Editing a minibinder against an EthD domain-containing protein

The site on this EthD domain-containing protein from Massarineae posed a problem of mixed chemistry. Nonpolar side chains lay among acids, hydroxyl groups and a lysine, spread over helices and loops. A binder had to cover the greasy parts without stranding polar groups away from water.

Target sequence: MKFTLTHYRKAGRTHEEFMEWLVLVHLPKAIPIFQKHGITGYALFDTPATINDPFRQAIQQVNPTWEVADYDCFIEYTLPSVDTITNVMGDPEWIEAVSDQYDYVDVTKALLSVGTHTQYLAGGNVLSPPTIL

Starting minibinder, 90 residues: HKKTKREEFEEYVEIIRNSLDKNLERSMDDLVELLKEQGLEAIEKFLNGEFPFYLAGLKKNGLDEYEEELKKFLKKKGDYIIEKLKERAQ

A model of the two together, with the target as the first chain:
Amino acid sequence: MKFTLTHYRKAGRTHEEFMEWLVLVHLPKAIPIFQKHGITGYALFDTPATINDPFRQAIQQVNPTWEVADYDCFIEYTLPSVDTITNVMGDPEWIEAVSDQYDYVDVTKALLSVGTHTQYLAGGNVLSPPTIL
Amino acid sequence: HKKTKREEFEEYVEIIRNSLDKNLERSMDDLVELLKEQGLEAIEKFLNGEFPFYLAGLKKNGLDEYEEELKKFLKKKGDYIIEKLKERAQ
Repeated sequence: MKFTLTHYRKAGRTHEEFMEWLVLVHLPKAIPIFQKHGITGYALFDTPATINDPFRQAIQQVNPTWEVADYDCFIEYTLPSVDTITNVMGDPEWIEAVSDQYDYVDVTKALLSVGTHTQYLAGGNVLSPPTIL
Repeated sequence: HKKTKREEFEEYVEIIRNSLDKNLERSMDDLVELLKEQGLEAIEKFLNGEFPFYLAGLKKNGLDEYEEELKKFLKKKGDYIIEKLKERAQ
């Protein structure tokens, strides 16, 4: 199954400082702990201003009722169950590994989801023909 | 020498204490703003979101016999955090 969450950077941090910390400082500590608990995938969706700012301006001209997301990143975990999240968060190694997180992450903001992922098209190829019924 | 269950529990609590102390120091301004904007209920909800994970971790490490002691520690720590946020918000 998939678990997703968003991160917003702490006020006073730049997007670049936050992403640098996440990838170079946090992930090296986090990934071994993820592996220990049976997490099999971690995918990071970055939102650099050089791409998103022009896109946001363009969308405003197309449909003003549409919002371009303003999170700094979106993370997708592949894990066996929701219990995996609980197991990681209660692990003393994890508790220690994320002790610097609130210097970089806005603790008051996140959007979370749990779901499934099916790839119907990848690399220009149909992988799983749509079979809604 | 193999660690006793009591020693494992005390190490677990120390790790939690250090994490909560660092998180409060680093998140003070954000949590004060949350308190001002959404009130005490939002802070309690934030704290209650984390504490169940520590209790679940206790069980997963075979330390179930210390559950009531951990609950007492977490309540005292939560009360302390709320007190500090209220003092700062004035």

All structures were computed, and every effect on binding was a judgment from how a structure prediction model rated the interface, with nothing measured. Each mutant was built on and compared with the working design, the best so far. At the outset this was the starting sequence, which the model could not place reliably on the target.

Mutant 1. Binder Ala56, in helix 2, was changed to Leu; the alanine had no dependable contacts to assign. The edit was predicted to weaken binding and was dropped. The leucine version also lacked a settled position, so no contact could explain the decline.

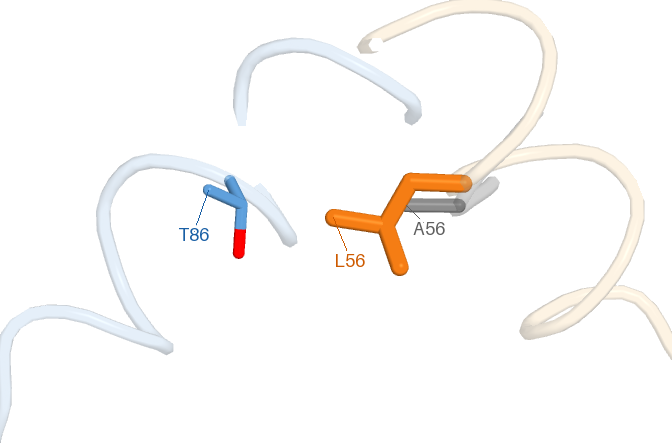
Ala56 to Leu near target Thr86, with the old side chain gray, the new one orange and target residues blue. Here and below, any dashes link polar atoms that lie close in one sampled model; the description keeps to bonds found in a majority of the models.

Mutant 2. Binder Leu31 in helix 1, likewise without assignable contacts, became Phe. Predicted affinity rose sharply, and this became the working design. The binder now took a defined position, with Phe31 against the target's loop residues Val107 and Thr108. The broad ring probably covered their nonpolar surfaces better than leucine could, giving the helix an anchor.

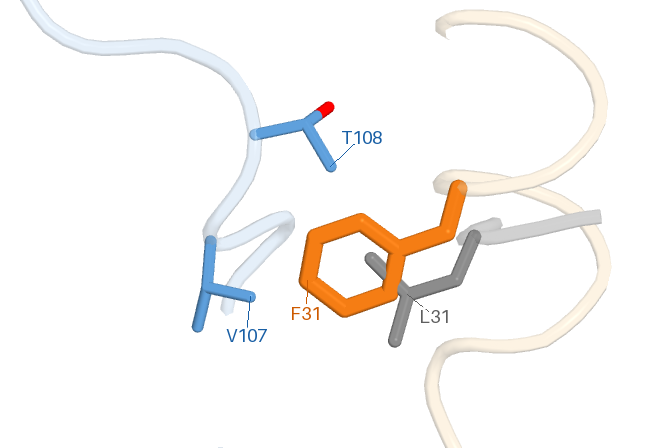
Leu31 to Phe, with target Val107 and Thr108.

Mutant 3. In binder helix 1, Arg26 went to His and Ser27 to Arg. Arg26 had formed a salt bridge with target Asp103, leaned on Tyr102 and hydrogen-bonded through its backbone to Lys10; Ser27 had grazed Lys10, Tyr102 and Val107. The model judged the mutant far less likely to bind, and it was discarded. No reliable placement remained. Histidine, shorter and mostly neutral, probably could not sustain the salt bridge, while Arg27 may have crowded and repelled Lys10.

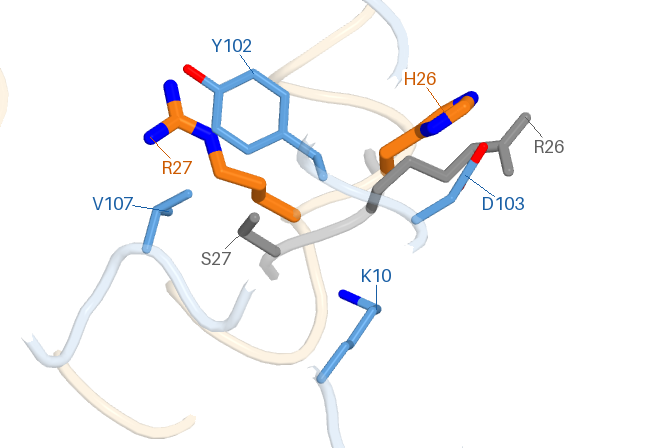
Arg26 to His and Ser27 to Arg, with target Lys10, Tyr102, Asp103 and Val107.

Mutant 4. The binder edits were Ala42 to Gly and Ala56 to Ile in helix 2, and Leu63 to Phe in a loop. Only Ala56 had reached the target, brushing Thr86. Together they were predicted to destabilize the complex severely and were not kept. The docking became uncertain. Glycine and β-branched isoleucine both suit helices less than alanine, so the binder's own fold may have suffered.

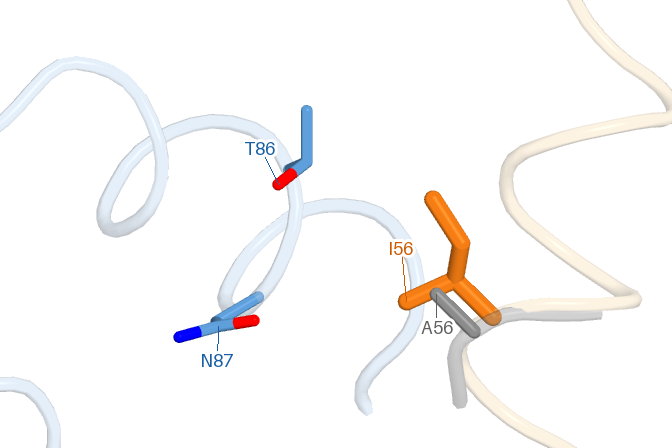
Ala56 to Ile, with target Thr86 and Asn87.

Mutant 5. Binder helix 1 received Ile15 to Leu, Ile16 to Glu and Ser19 to Asp. Ile15 had rested on target Ile95 and Glu96, Ile16 had skimmed Ile95, and Ser19 had hydrogen-bonded to Tyr102. Predicted affinity fell steeply, and the set was rejected. The model no longer settled on an arrangement. Two new acids near nonpolar Ile95 and acidic Glu96 were a plausible cause, though no edit was isolated.

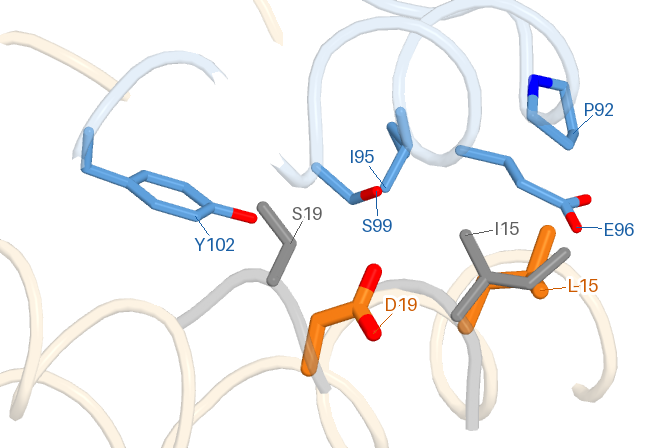
Ile15 to Leu and Ser19 to Asp, with target Pro92, Ile95, Glu96, Ser99 and Tyr102.

Mutant 6. Binder Ile15, lying on target Ile95 and Glu96, became Glu, and Ser27, just within reach of Lys10, Tyr102 and Val107, became Phe. The pair was predicted to weaken binding greatly and was set aside. Again the binder had no trustworthy position. Glu15 would have put an acid beside Glu96, and Phe27 may have been too large for its gap.

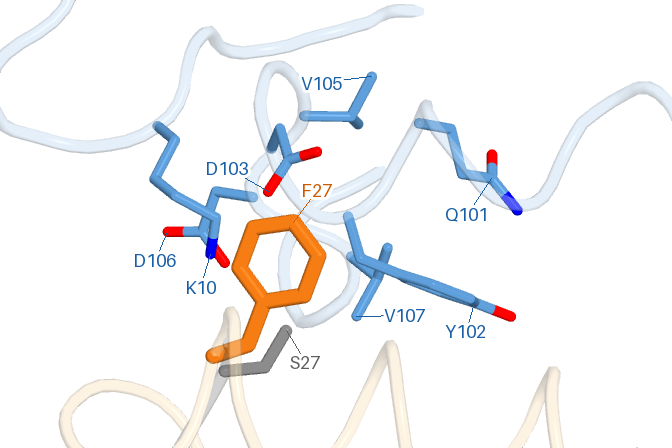
Ser27 to Phe, overlaid on the working design's pose, with target Lys10, Tyr102, Asp106 and Val107.

Mutant 7. Binder Tyr12 went to Val, Asn23 to His and Ala56 to Lys. Tyr12, in helix 1, had covered target Pro92 and hydrogen-bonded to the Gly90 backbone; Asn23 had met Tyr102, and Ala56 had brushed Thr86. By the model, binding was less likely, so the working design stood. Val12 still touched Pro92, His23 still touched Tyr102, and Lys56 gained hydrogen bonds to Thr86 and Asn87. However, the Gly90 bond vanished, along with the links from binder Ser19 to Tyr102, Asp30 to Lys10 and Phe31 to Val107. The new bonds apparently did not repay the loosening along helix 1.

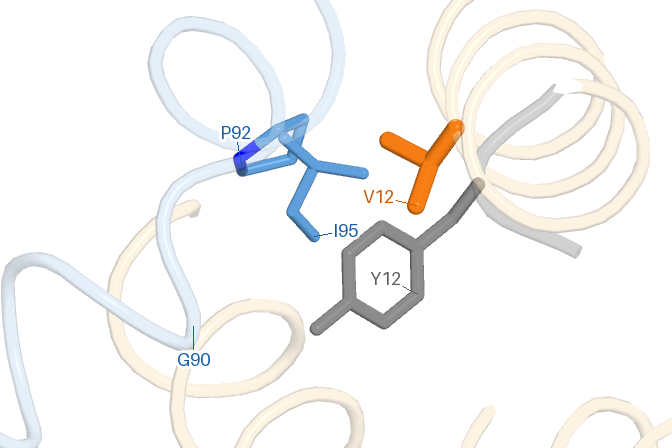
Tyr12 to Val, with target Gly90, Pro92 and Ile95.

Mutant 8. In binder helix 1, Ile15 became Arg and Asp30 became Glu. Ile15 had contacted target Ile95 and Glu96, while Asp30 had formed a salt bridge with Lys10 but pressed against the like-charged Asp106. A large drop in affinity was predicted, and neither edit was retained. No dependable complex emerged. Arginine might have paired with Glu96, but probably made a poor cover for Ile95, and Glu30 kept a negative charge near Asp106.

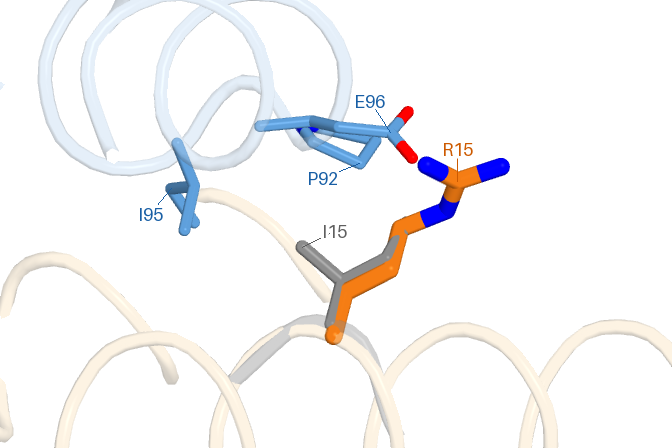
Ile15 to Arg, overlaid on the working design's pose, with target Pro92, Ile95 and Glu96.

Mutant 9. Binder Tyr12, which touched target Pro92 and bonded to the Gly90 backbone, was changed to Phe. Lys77 in helix 3, with no consistent target contact, was changed to Arg. The edits were predicted to stabilize the complex, and both entered the working design. Phe12 stayed on Pro92 without the hydrogen bond, and Arg77 stayed off the interface. This suggested that the ring mattered more than its hydroxyl, although Arg77 could have helped indirectly.

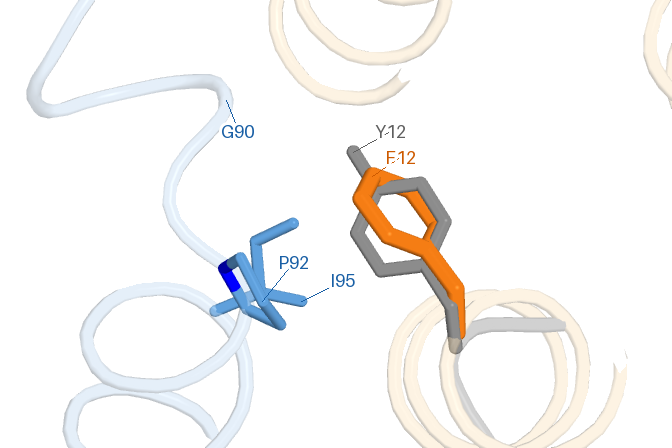
Tyr12 to Phe, with target Gly90, Pro92 and Ile95.

Mutant 10. Binder Ser19, hydrogen-bonded to target Tyr102, became Ala. The model rated binding much less likely, and serine stayed. The binder's placement turned uncertain. Alanine cannot make that side-chain bond, on which this particular working design seemed to depend.

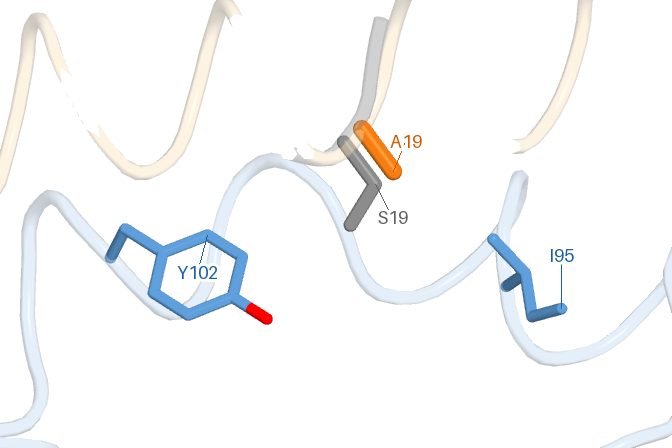
Ser19 to Ala, with target Ile95 and Tyr102.

Mutant 11. Binder Glu83 in helix 3, which made no lasting target contact, became Lys. Predicted affinity was essentially unchanged, and the edit was not carried forward. Lys83 also stayed clear of the target, which probably explained why reversing the charge mattered so little.

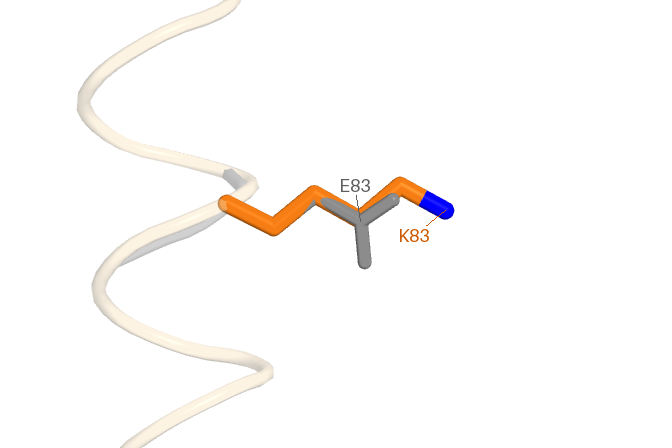
Glu83 to Lys, with no target residue near enough to draw.

Mutant 12. Binder Ser27 went to Gly, and in helix 2 Pro52 went to Phe and Asn61 to Met. Ser27 by then hydrogen-bonded to target Lys10, Pro52 had no regular contact, and Asn61 grazed Pro92. The trio was predicted to strengthen binding greatly and became the working design. Gly27 lightly touched Lys10 and Tyr102, Phe52 brushed Thr86, and Met61 lay against Pro92. Binder Phe12 gained Ile95, and Arg26 gained hydrogen bonds to the side chain and backbone of Ser99; Ser19 lost its bond to Tyr102, and Lys22 also left that ring. Glycine may have let helix 1 reseat while methionine gave Pro92 a nonpolar partner, but the contributions could not be separated.

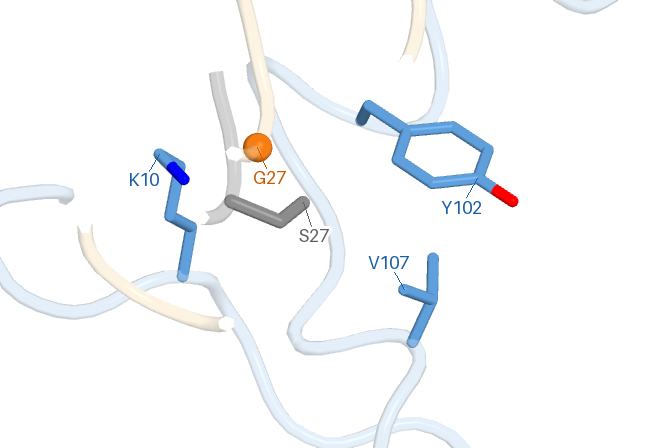
Ser27 to Gly, with target Lys10, Tyr102 and Val107.

Mutant 13. Binder Ser19, now only skimming target Ile95, became Ala, and Asp30, paired with Lys10 but close to Asp106, became Gln. Predicted affinity rose, and both edits were adopted. Ala19 nestled against Ile95. Gln30 lay along Lys10 and hydrogen-bonded to the backbones of Tyr102, Val105 and Val107, although Arg26 lost its bond to the Ser99 backbone and Phe31 left Thr108. A neutral amide plausibly relieved the repulsion while satisfying the target's main chain. Unlike in mutant 10, Ser19 had no Tyr102 bond left to lose, which may be why alanine was now acceptable.

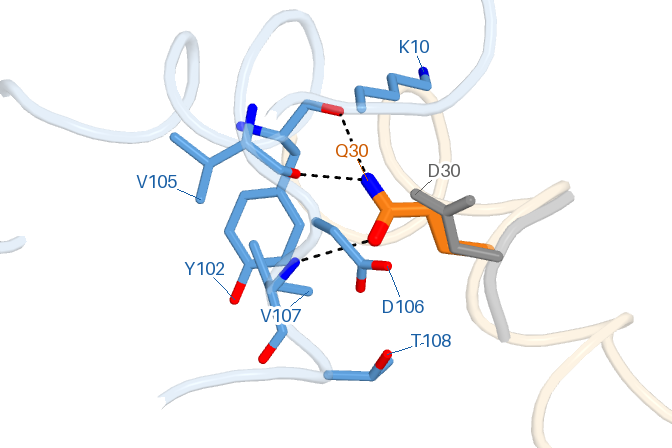
Asp30 to Gln, with target Lys10, Tyr102, Val105, Asp106 and Val107.

Mutant 14. Binder Ile15, seated on target Pro92, Ile95 and Glu96, went to Met, and Phe53 in helix 2, on Thr86 and Met89, went to Trp. The complex was predicted to be much less stable, and the mutant was dropped. Trp53 kept both partners and Met15 kept Pro92 and Glu96, but Met15 and Ala19 both lost Ile95. Flexible methionine or bulky tryptophan may have lifted helix 1 off that residue.

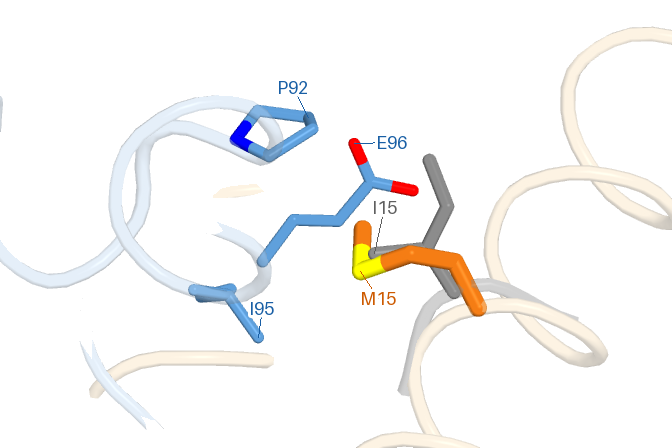
Ile15 to Met, with target Pro92, Ile95 and Glu96.

Mutant 15. Binder Asn23 and Phe53 both became Leu. Asn23 had hydrogen-bonded to target Ser99 and touched Tyr102; Phe53 had covered Thr86 and Met89. This pair was predicted to weaken binding and was not kept. The leucines preserved the nonpolar contacts, but the Ser99 bond disappeared, Ala19 left Ile95, and Arg26 drew away from Ser99 and Asp100. The asparagine amide may have helped hold helix 1 in register, though the smaller residue at 53 could also have contributed.

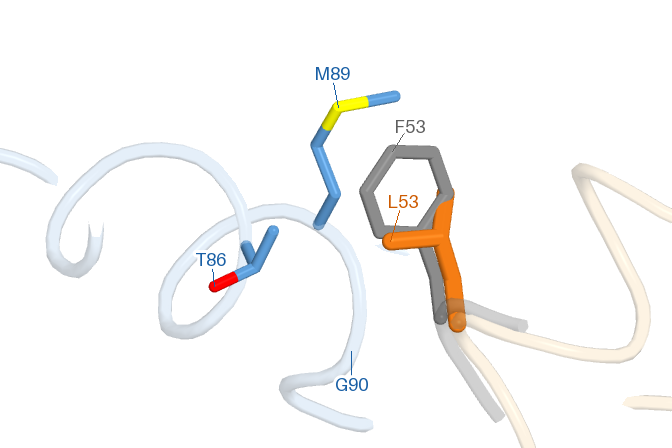
Phe53 to Leu, with target Thr86, Met89 and Gly90.

Mutant 16. Binder Arg26, Phe31 and Glu50 all became Leu. Arg26 had spanned target Ser99, Asp100, Tyr102 and Asp103, with its Asp103 salt bridge and backbone bond to Lys10. Phe31 had rested on Tyr102 and Val107, and Glu50, in helix 2, had grazed Tyr102. Predicted affinity fell heavily, and the edits were rejected. Leu26 lost the salt bridge and Ser99, Leu31 only brushed Thr108, and Leu50 still grazed Tyr102. Binder Phe46 gained Tyr102, but Ala19 left Ile95 and Gln30 no longer lay against Lys10. Losing both the charge pair and the ring favored in mutant 2 was the likely cost.

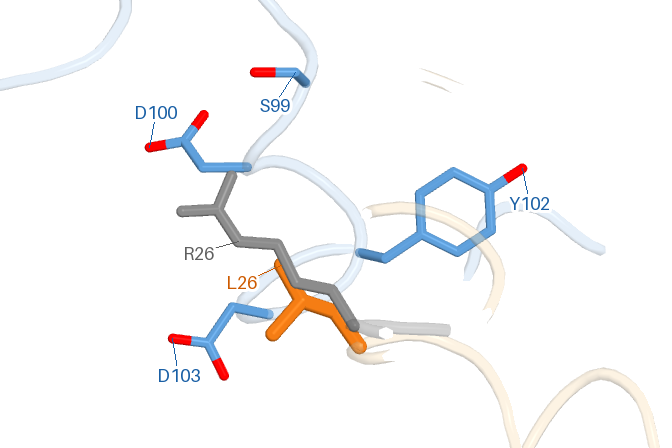
Arg26 to Leu, with target Ser99, Asp100, Tyr102 and Asp103.

Mutant 17. Binder Phe12 went to Met, Arg26 to Lys and Gln30 to Ala. Phe12 had covered target Pro92 and Ile95, Arg26 had reached from Ser99 to Asp103, and Gln30 had touched Lys10 and bonded to three backbone sites. The model found binding far less likely, and the working design stood. Met12 kept only Pro92. Lys26 retained Lys10, Tyr102 and Asp103 as neighbors but formed no salt bridge, and Ala30 merely brushed Asp106 and Thr108. Ala19 lost Ile95. New contacts from binder Lys22 to Ser99 and Phe31 to Thr108 apparently could not compensate, and positive charge alone did not seem to reproduce arginine's geometry.

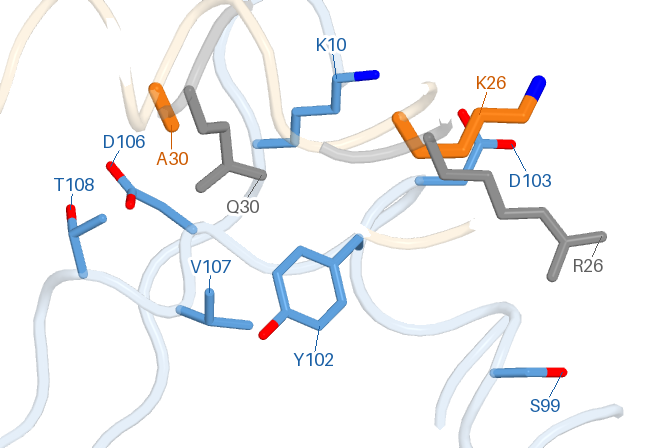
Arg26 to Lys and Gln30 to Ala, with target Lys10, Ser99, Tyr102, Asp103, Asp106 and Thr108.

The best design was mutant 13, which had a confidently modelled interface and far stronger predicted binding than the start. It carried Tyr12 to Phe, Ser19 to Ala, Ser27 to Gly, Asp30 to Gln, Leu31 to Phe, Pro52 to Phe, Asn61 to Met and Lys77 to Arg.

Final sequence: HKKTKREEFEEFVEIIRNALDKNLERGMDQFVELLKEQGLEAIEKFLNGEFFFYLAGLKKMGLDEYEEELKKFLKKRGDYIIEKLKERAQ

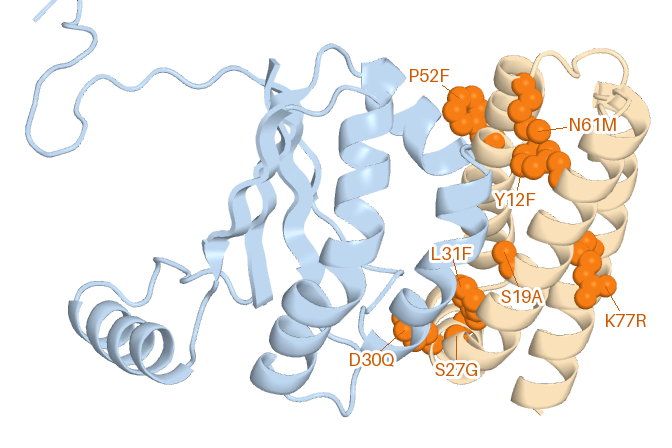
The final complex, with the target pale blue, the binder pale orange and side chains that differ from the start as orange spheres.

The predictions favored a binder whose helix 1 ran between two nonpolar patches. At one end, binder Phe12, Ile15, Ala19, Tyr54 and Met61 covered target Pro92 and Ile95, with Phe53 on nearby Thr86 and Met89. At the other, Phe31 met Tyr102 and Val107, joined on Val107 by Phe46. Between them, the model preferred specific polar partners: Asn23 for Ser99, Arg26 for Asp103, and neutral Gln30 for the backbone around Val105, with a very small residue at 27.

The predictions disfavored charge at binder position 15, acids near target Glu96 or Asp106, bulk at 27, larger residues at 56, and edits that uncovered Ile95. Most of these preferences rested on combined edits, with the ring at 31 the best-isolated gain. Position 19 depended on context: serine was favored while it bonded to Tyr102, and alanine was accepted once that bond had gone.